The surface that this nanobody covered on Holliday junction resolvase ran from an arginine-rich helix, across a short strand and its neighbouring loops, to a helix near the C-terminus. All the structures and binding outcomes described here came from computation, and none was measured.

Target sequence: MNEYEFPNELEVDVERPAKEFAKKRGWFVVKLMRCDIDSMPDDLFHRRGVTMYIEFKRPGEQPSKKQRSRHRELRAHGIPVHVCDNLDTAYDLLA

Starting nanobody: QVQLQESGGGLVQAGGSLRLSCAASERISLFAFMGWFRQAPGREREFLAQIVTRSGRTYYAESVKDRTTISRDNAKNTVYLEMNNLNADDTGIYFCAAYPYDPRYNDDPVDYWGQGTQVTVSS

The predicted pose of the binder on its target:
């Protein structure tokens, strides 16, 4: 009996559609291309005095321990940080 | 830093209901999700319900969804759990949790746990 792998050619792109949805809902979306502190989430969303970070992941992918620690530091300073690996969650956060 | 405090536990008659509260020391919008878990004696902690803090969308474990309601009050930084038609299998410690992850996609999604509140169902 052979074991076969499904092709991974149709990976779900969560980040791009989520950012397009966010723009339509009035979010100012910024991607951080470079940061001197490692493990920062790189997508910022601003709307009506709310600022939050979203760490986008491929479906099923988890943030590293370093990323989780950085997220806790940001929250300790009052900044919302979310992790998102699917569009349903993204749409709920950005609606 | 973030502290979660459960209340509303205690002794409940079989067939009765529980109403639990979880007060957060910070805005609950700091987290994508808040939820409830429980742990029966000698068993692993199990998921019960979660709510998306911004939208209020809810998700429930299949085993309890017909008798369970999660809700939130963002202004009070509080999340609630109601569960009806209790039986002995519902005895355990009930924990509030806050997390950035949908537990469907993460083995260890919870960043912040409450201390738990005991619920005991008597016959």
């Amino acid at each position: 009996m052979n074991e076969y792998e499904f092709p991974n050619e149709l990976e779900v792109d969560v980040e791009r559609p989520a950012k397009e949805f966010a723009k339509k809902r009035g979010w100012f979306v910024v991607k951080l291309m470079r940061c001197d502190i490692d493990s920062m989430p790189d997508d910022l969303f601003h709307r009506r005095g709310v600022t939050m970070y979203i760490e986008f992941k491929r479906p099923g992918e988890q943030p590293s321990k370093k990323q989780r620690s950085r997220h806790r530091e940001l929250r300790a300073h009052g900044i919302p940080v979310h992790v998102c690996d699917n569009l349903d969650t993204a749409y709920d956060l950005l609606a | 830093q973030v502290q979660l405090q459960e209340s509303g536990g205690g002794l409940v008659q079989a067939g009765g209901s529980l109403r639990l509260s979880c007060a957060a020391s910070e805005r609950i919008s700091l987290f994508a999700f808040m939820g409830w878990f429980r742990q029966a004696p000698g068993r692993e902690r199990e998921f019960l319900a979660q709510i998306v803090t911004r939208s209020g969308r809810t998700y429930y474990a299949e085993s309890v969804k017909d008798r369970t309601t999660i809700s939130r009050d963002n202004a009070k930084n509080t999340v609630y759990l109601e569960m009806n038609n209790l039986n002995a299998d519902d005895t355990g410690i009930y924990f509030c949790a806050a997390y950035p992850y949908d537990p469907r996609y993460n083995d260890d999604p919870v960043d912040y746990w409450g201390q738990g509140t005991q619920v005991t169902v008597s016959s």

Residues are numbered sequentially along each chain, without an antibody numbering scheme. Each design was compared with the working design, the best one up to that point, which at first was the starting nanobody.

The first design, Y105R/D111Y, changed the binder's CDR3. Tyr105 had rested against the target's Asp85 and Asn86, while Asp111 had formed salt bridges with its Arg68, Arg72 and Arg75. The predicted effect on affinity was detrimental. The variant could not be placed reliably on the target. Removing an acid from an arginine cluster is a plausible cause, although Y105R may have contributed.

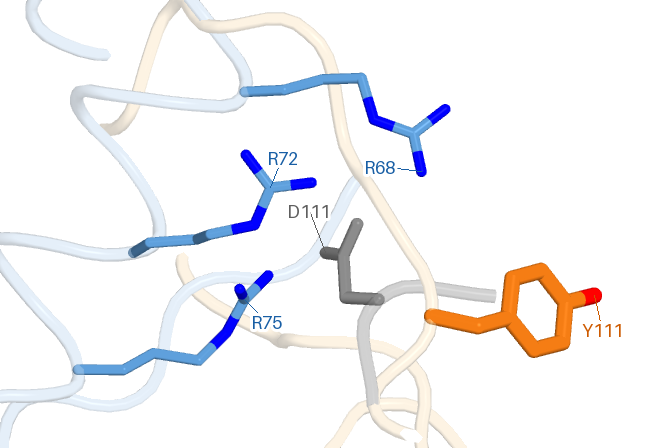
D111Y laid onto the earlier pose by target Arg68, Arg72 and Arg75, with the old side chain gray, the new one orange and target residues blue. Each close-up shows one of several predicted models, with close polar atoms joined by dashes; the text counts only contacts that most of the models share.

P100A/P109L replaced two CDR3 prolines. Pro100 had lain against target Val83, with a hydrogen bond between their backbones, and Pro109 had only grazed target Arg68. Here, predicted binding got far better, and this became the working design. Ala100 sat against the target's His82 and Val83, while Leu109 reached its Gln62 and bonded through the backbone to Arg68. Binder Tyr101 gained contacts with target Gly60 and Glu61, though Asp111 lost its salt bridge to Arg72. Shedding the rigid prolines may have let the loop settle, but neither substitution was tested alone.

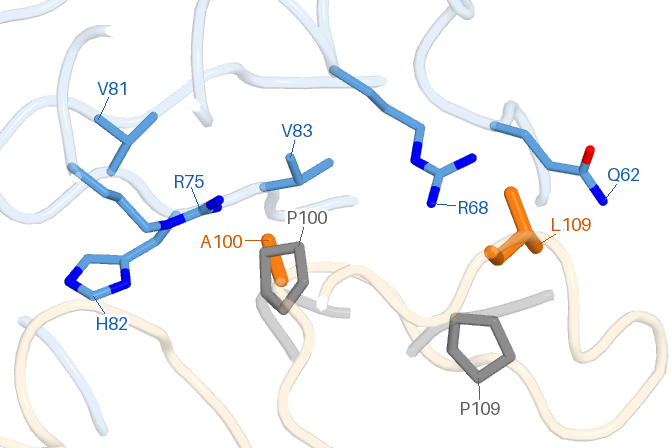
P100A/P109L beside target Gln62, Arg68, Arg75, His82 and Val83.

In L30D/Y101I, CDR1's Leu30 had covered the target's Gly78, Ile79 and Pro80. CDR3's Tyr101 had spread over target Glu61, Gln62, Pro63 and Val83, hydrogen-bonding to Asp85 and the Gly60 backbone. The computed call was far worse, and no dependable pose emerged. Aspartate probably suited the nonpolar patch poorly, and isoleucine had neither tyrosine's reach nor its hydroxyl.

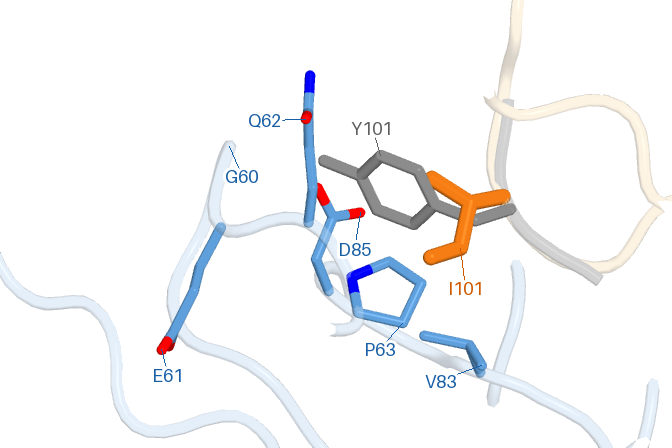
Y101I laid onto the earlier pose by target Gly60 to Pro63, Val83 and Asp85.

Next came F33N/R54L. CDR1's Phe33 had just brushed target Thr89, while CDR2's Arg54 had touched target Leu93 and bonded to its backbone, close to the like-charged Arg47. With this variant, interaction was predicted to be disfavoured. Leu54 still met Leu93, and Asn33 made no lasting contact. The lost hydrogen bond could have mattered, or Phe33 may have supported the binder's own loops.

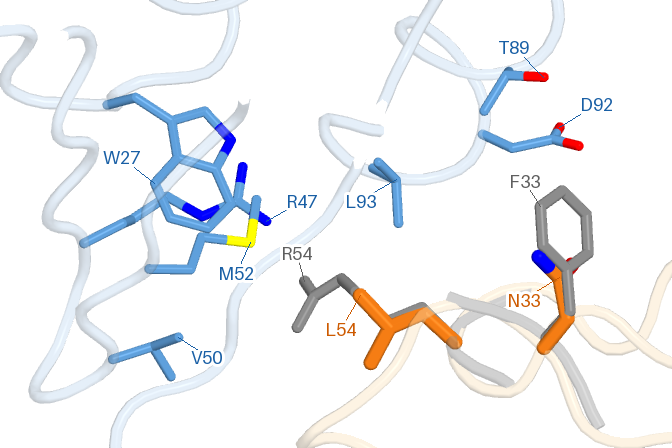
F33N/R54L near target Trp27, Arg47, Thr89, Asp92 and Leu93.

Y112F removed the hydroxyl from a CDR3 tyrosine that had leaned on the target's Arg72 and Arg75. The modelled effect on affinity was severely detrimental. Phe112 kept no steady hold on the target. Since nothing else was substituted, the hydroxyl appeared to matter, perhaps by holding the ring against the arginines.

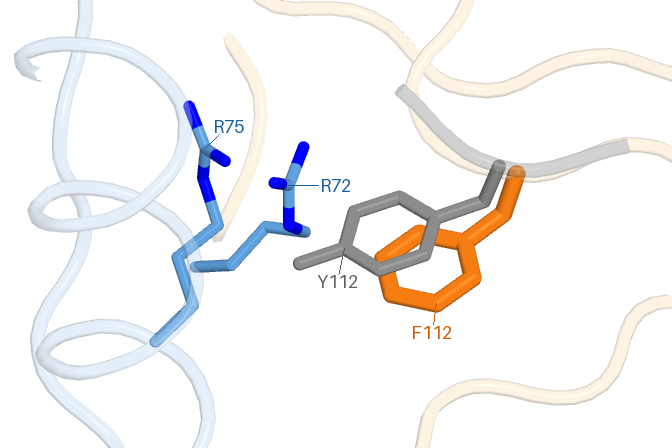
Y112F beside target Arg72 and Arg75.

A100S/Y101F altered adjacent CDR3 residues: Ala100, against target His82 and Val83, and Tyr101, bonded to target Gly60 and Asp85. For this pair, predicted binding got worse. Ser100 made hydrogen bonds to the target's Arg75 and the backbones of Val81 and Val83. Phe101 kept most of the packing but lost tyrosine's hydrogen bonds, which may have outweighed serine's gains.

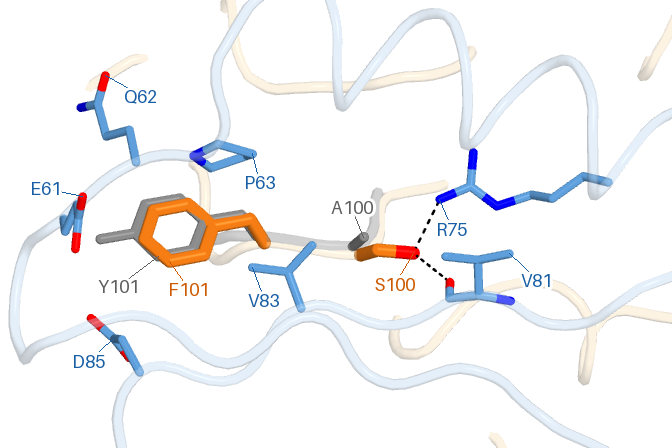
A100S/Y101F among target Gln62, Pro63, Arg75, Val81, Val83 and Asp85.

In V52R/L109Y, CDR2's Val52 had scarcely reached target Asp92, and CDR3's Leu109 had met target Gln62 and Arg68. The computed verdict was worse. Tyr109 reproduced leucine's contacts, and Arg52 formed a salt bridge with target Asp88 and a hydrogen bond to Thr89. However, binder Arg57 switched from target Asp92 to Asp88, and binder Ala32 lost its backbone bond to His82. The new interactions seemed to come at the expense of existing ones.

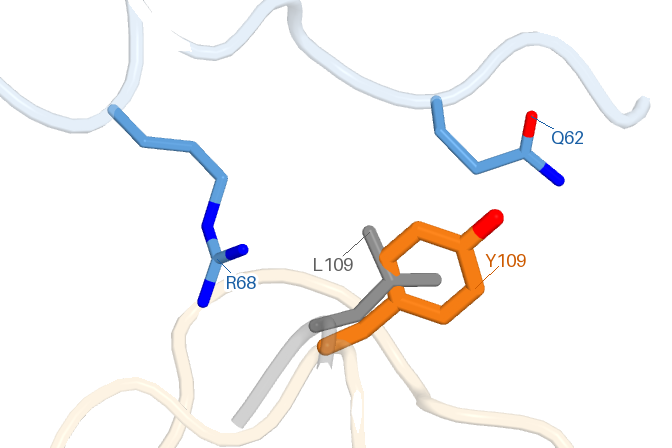
L109Y beside target Gln62 and Arg68.

A32I/Y101L changed CDR1's Ala32, which had touched target His82 and Leu93, along with Tyr101 on the target's Pro63 loop. Under this variant, the modelled interaction was disfavoured. Ile32 kept the backbone bond to His82 but traded Leu93 for Thr89, and Leu101 packed without hydrogen bonds. The binder's Arg57 and Asp111 lost salt bridges to Asp92 and Arg75, respectively, suggesting that the fit had shifted.

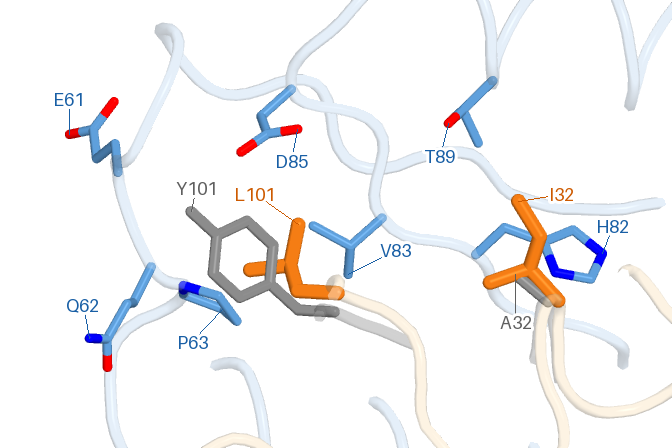
A32I/Y101L near target Gln62, Pro63, His82, Val83, Asp85 and Thr89.

Y59A/D111A trimmed CDR2's Tyr59, by then without a stable target contact, and CDR3's Asp111, which had paired with target Arg68 and Arg75. The expected effect on affinity was strongly detrimental, with no trustworthy pose. Asp111 had now given way to both a large and a small neutral residue, pointing to a need for its charge, though each time another substitution came with it.

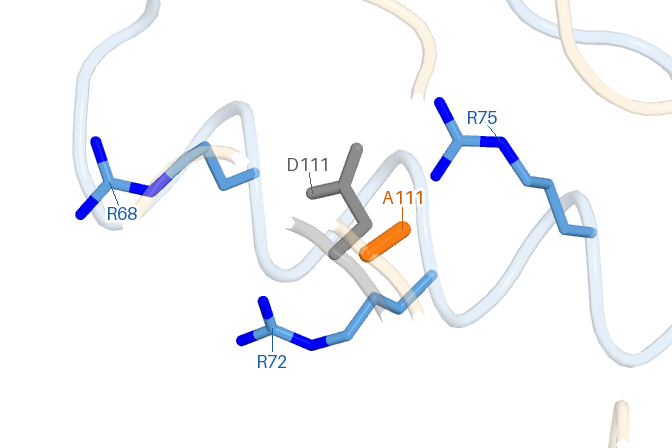
D111A by target Arg68, Arg72 and Arg75.

L30V/Y101V put valine in place of the binder's Leu30, on target Gly78 to Pro80, and Tyr101, around target Pro63. In this case, predicted binding got much worse, and the binding position was uncertain. Valine preserved nonpolar character but was probably too short at one or both sites.

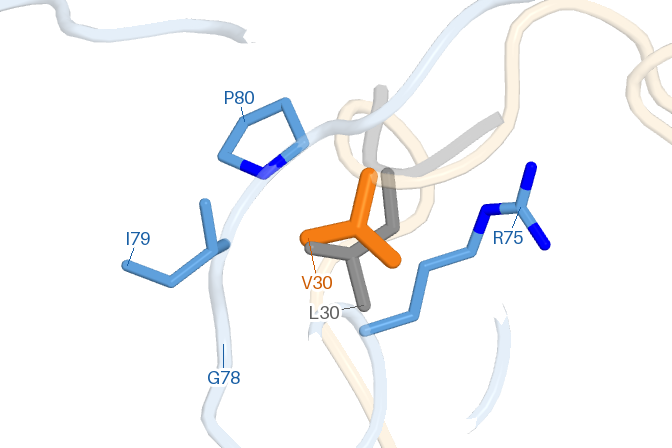
L30V by target Arg75, Gly78, Ile79 and Pro80.

F31S replaced the CDR1 ring that had lain against target Arg75. The computed call was far worse, again without a convincing pose. Arginine offers a hydrocarbon stalk as well as a charge, and a small polar serine was probably unable to cover it.

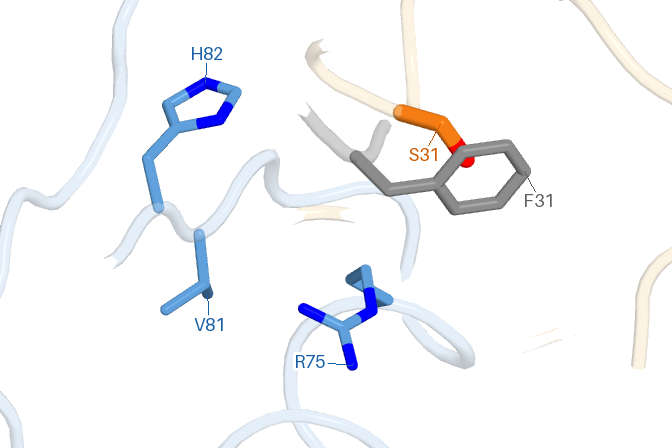
F31S by target Arg75, Val81 and His82.

F31L/R54I changed that same Phe31 and the binder's Arg54, which had met target Leu93 near Arg47. With this pair, interaction was predicted to be favoured, and it became the working design. Leu31 still lay on Arg75, so an aromatic ring seemed unnecessary. Ile54 stayed on Leu93 without bringing a positive charge near Arg47, although binder Asp111 lost its salt bridge to Arg75. Relief of repulsion may have helped, but R54L had also removed that charge in a design that fared worse, so the accompanying substitutions or side-chain shape presumably mattered.

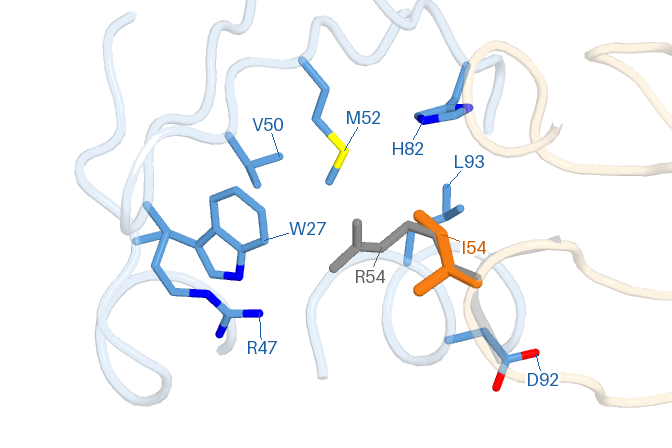
R54I near target Trp27, Arg47, His82, Asp92 and Leu93.

P103S replaced a CDR3 proline that had made no steady contact with the target. The predicted effect on affinity was beneficial, and this became the working design. Ser103 also stayed clear of the target. Elsewhere, binder Ala100 traded packing on target Val83 for a backbone bond to it and regained His82, Asp111 recovered Arg75, and Tyr101 lost Glu61. The benefit was probably indirect, through the loop's shape.

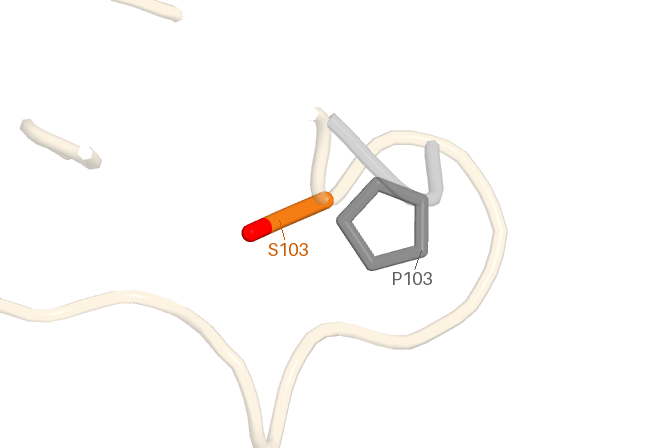
P103S, with no target residue close enough to be drawn.

In R57G/Y112H, CDR2's Arg57 had formed a salt bridge with target Asp92. CDR3's Tyr112 had lain on target Arg72 and Arg75, by now hydrogen-bonding to the latter. For these substitutions, modelled binding got far worse. Gly57 offered no lasting contact, His112 only skimmed Arg75, and binder Ile54 left Leu93. Both ends of the interface appeared to loosen.

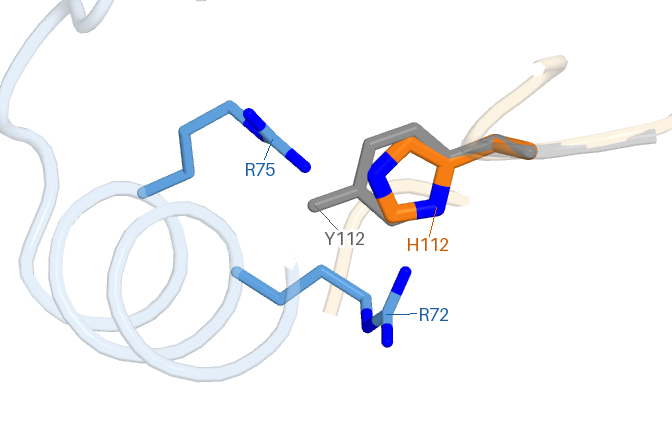
Y112H beside target Arg72 and Arg75.

R57N/Y112F revisited the binder's Arg57, paired with target Asp92, and Tyr112, on target Arg72 and Arg75. The computed verdict was much worse. Asn57 hydrogen-bonded to Asp92 but could not supply a salt bridge, and Phe112 hardly reached Arg75. Y112F alone had already been very costly, so the role of Arg57 remained unresolved.

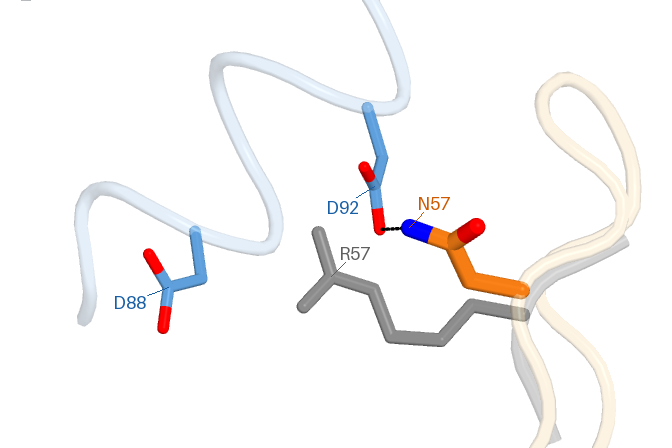
R57N near target Asp88 and Asp92.

L109I changed the CDR3 leucine that had touched target Gln62 and bonded through its backbone to Arg68. Under this variant, interaction was expected to be essentially unaffected, and the working design was retained. Ile109 kept Gln62 but lost the Arg68 bond, while binder Asn106 gained a hydrogen bond to Gln62 and Tyr101 regained Glu61. These changes may have roughly cancelled.

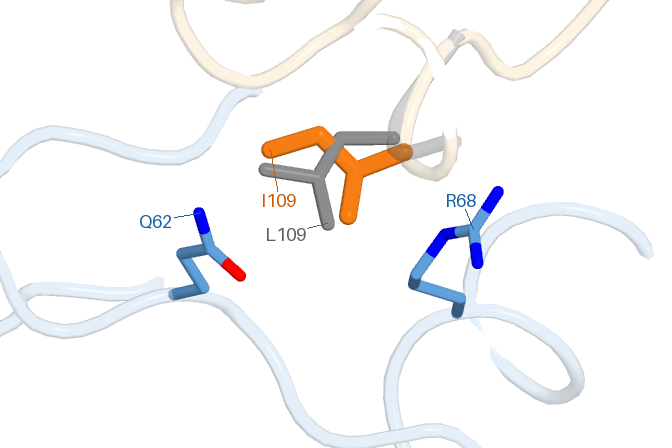
L109I beside target Gln62 and Arg68.

The best design overall carried F31L/R54I/P100A/P103S/P109L. It had a confidently modelled interface and was predicted to bind far better than the starting nanobody.

Final sequence: QVQLQESGGGLVQAGGSLRLSCAASERISLLAFMGWFRQAPGREREFLAQIVTISGRTYYAESVKDRTTISRDNAKNTVYLEMNNLNADDTGIYFCAAYAYDSRYNDDLVDYWGQGTQVTVSS

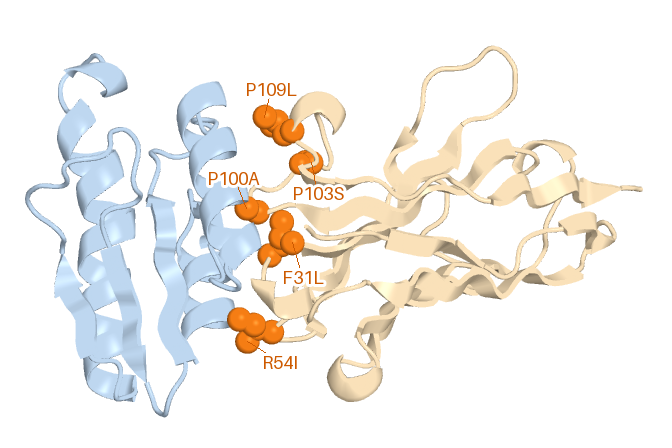
The whole final complex, with the target pale blue, the binder pale orange and the side chains that differ from the start as orange spheres.

Against the target's Arg68, Arg72 and Arg75, the predictions favoured an acid at binder position 111, tyrosine at 112 and a sizeable nonpolar side chain at 31. Along the target's Gly78 to Val83, they favoured leucine at binder position 30 and alanines at 32 and 100, with backbone hydrogen bonds to the strand. Tyrosine at 101 suited target Pro63 and Asp85, and leucine or isoleucine at 109 suited Gln62. At the target's Asp92 and Leu93, the preferred binder residues were Arg57 and Ile54.

The clearest things to avoid, each predicted from a single substitution, were serine at binder position 31, phenylalanine at 112 and proline rather than serine at 103. Paired substitutions argued more tentatively against prolines at 100 and 109, and against giving up Leu30, Tyr101 or Asp111.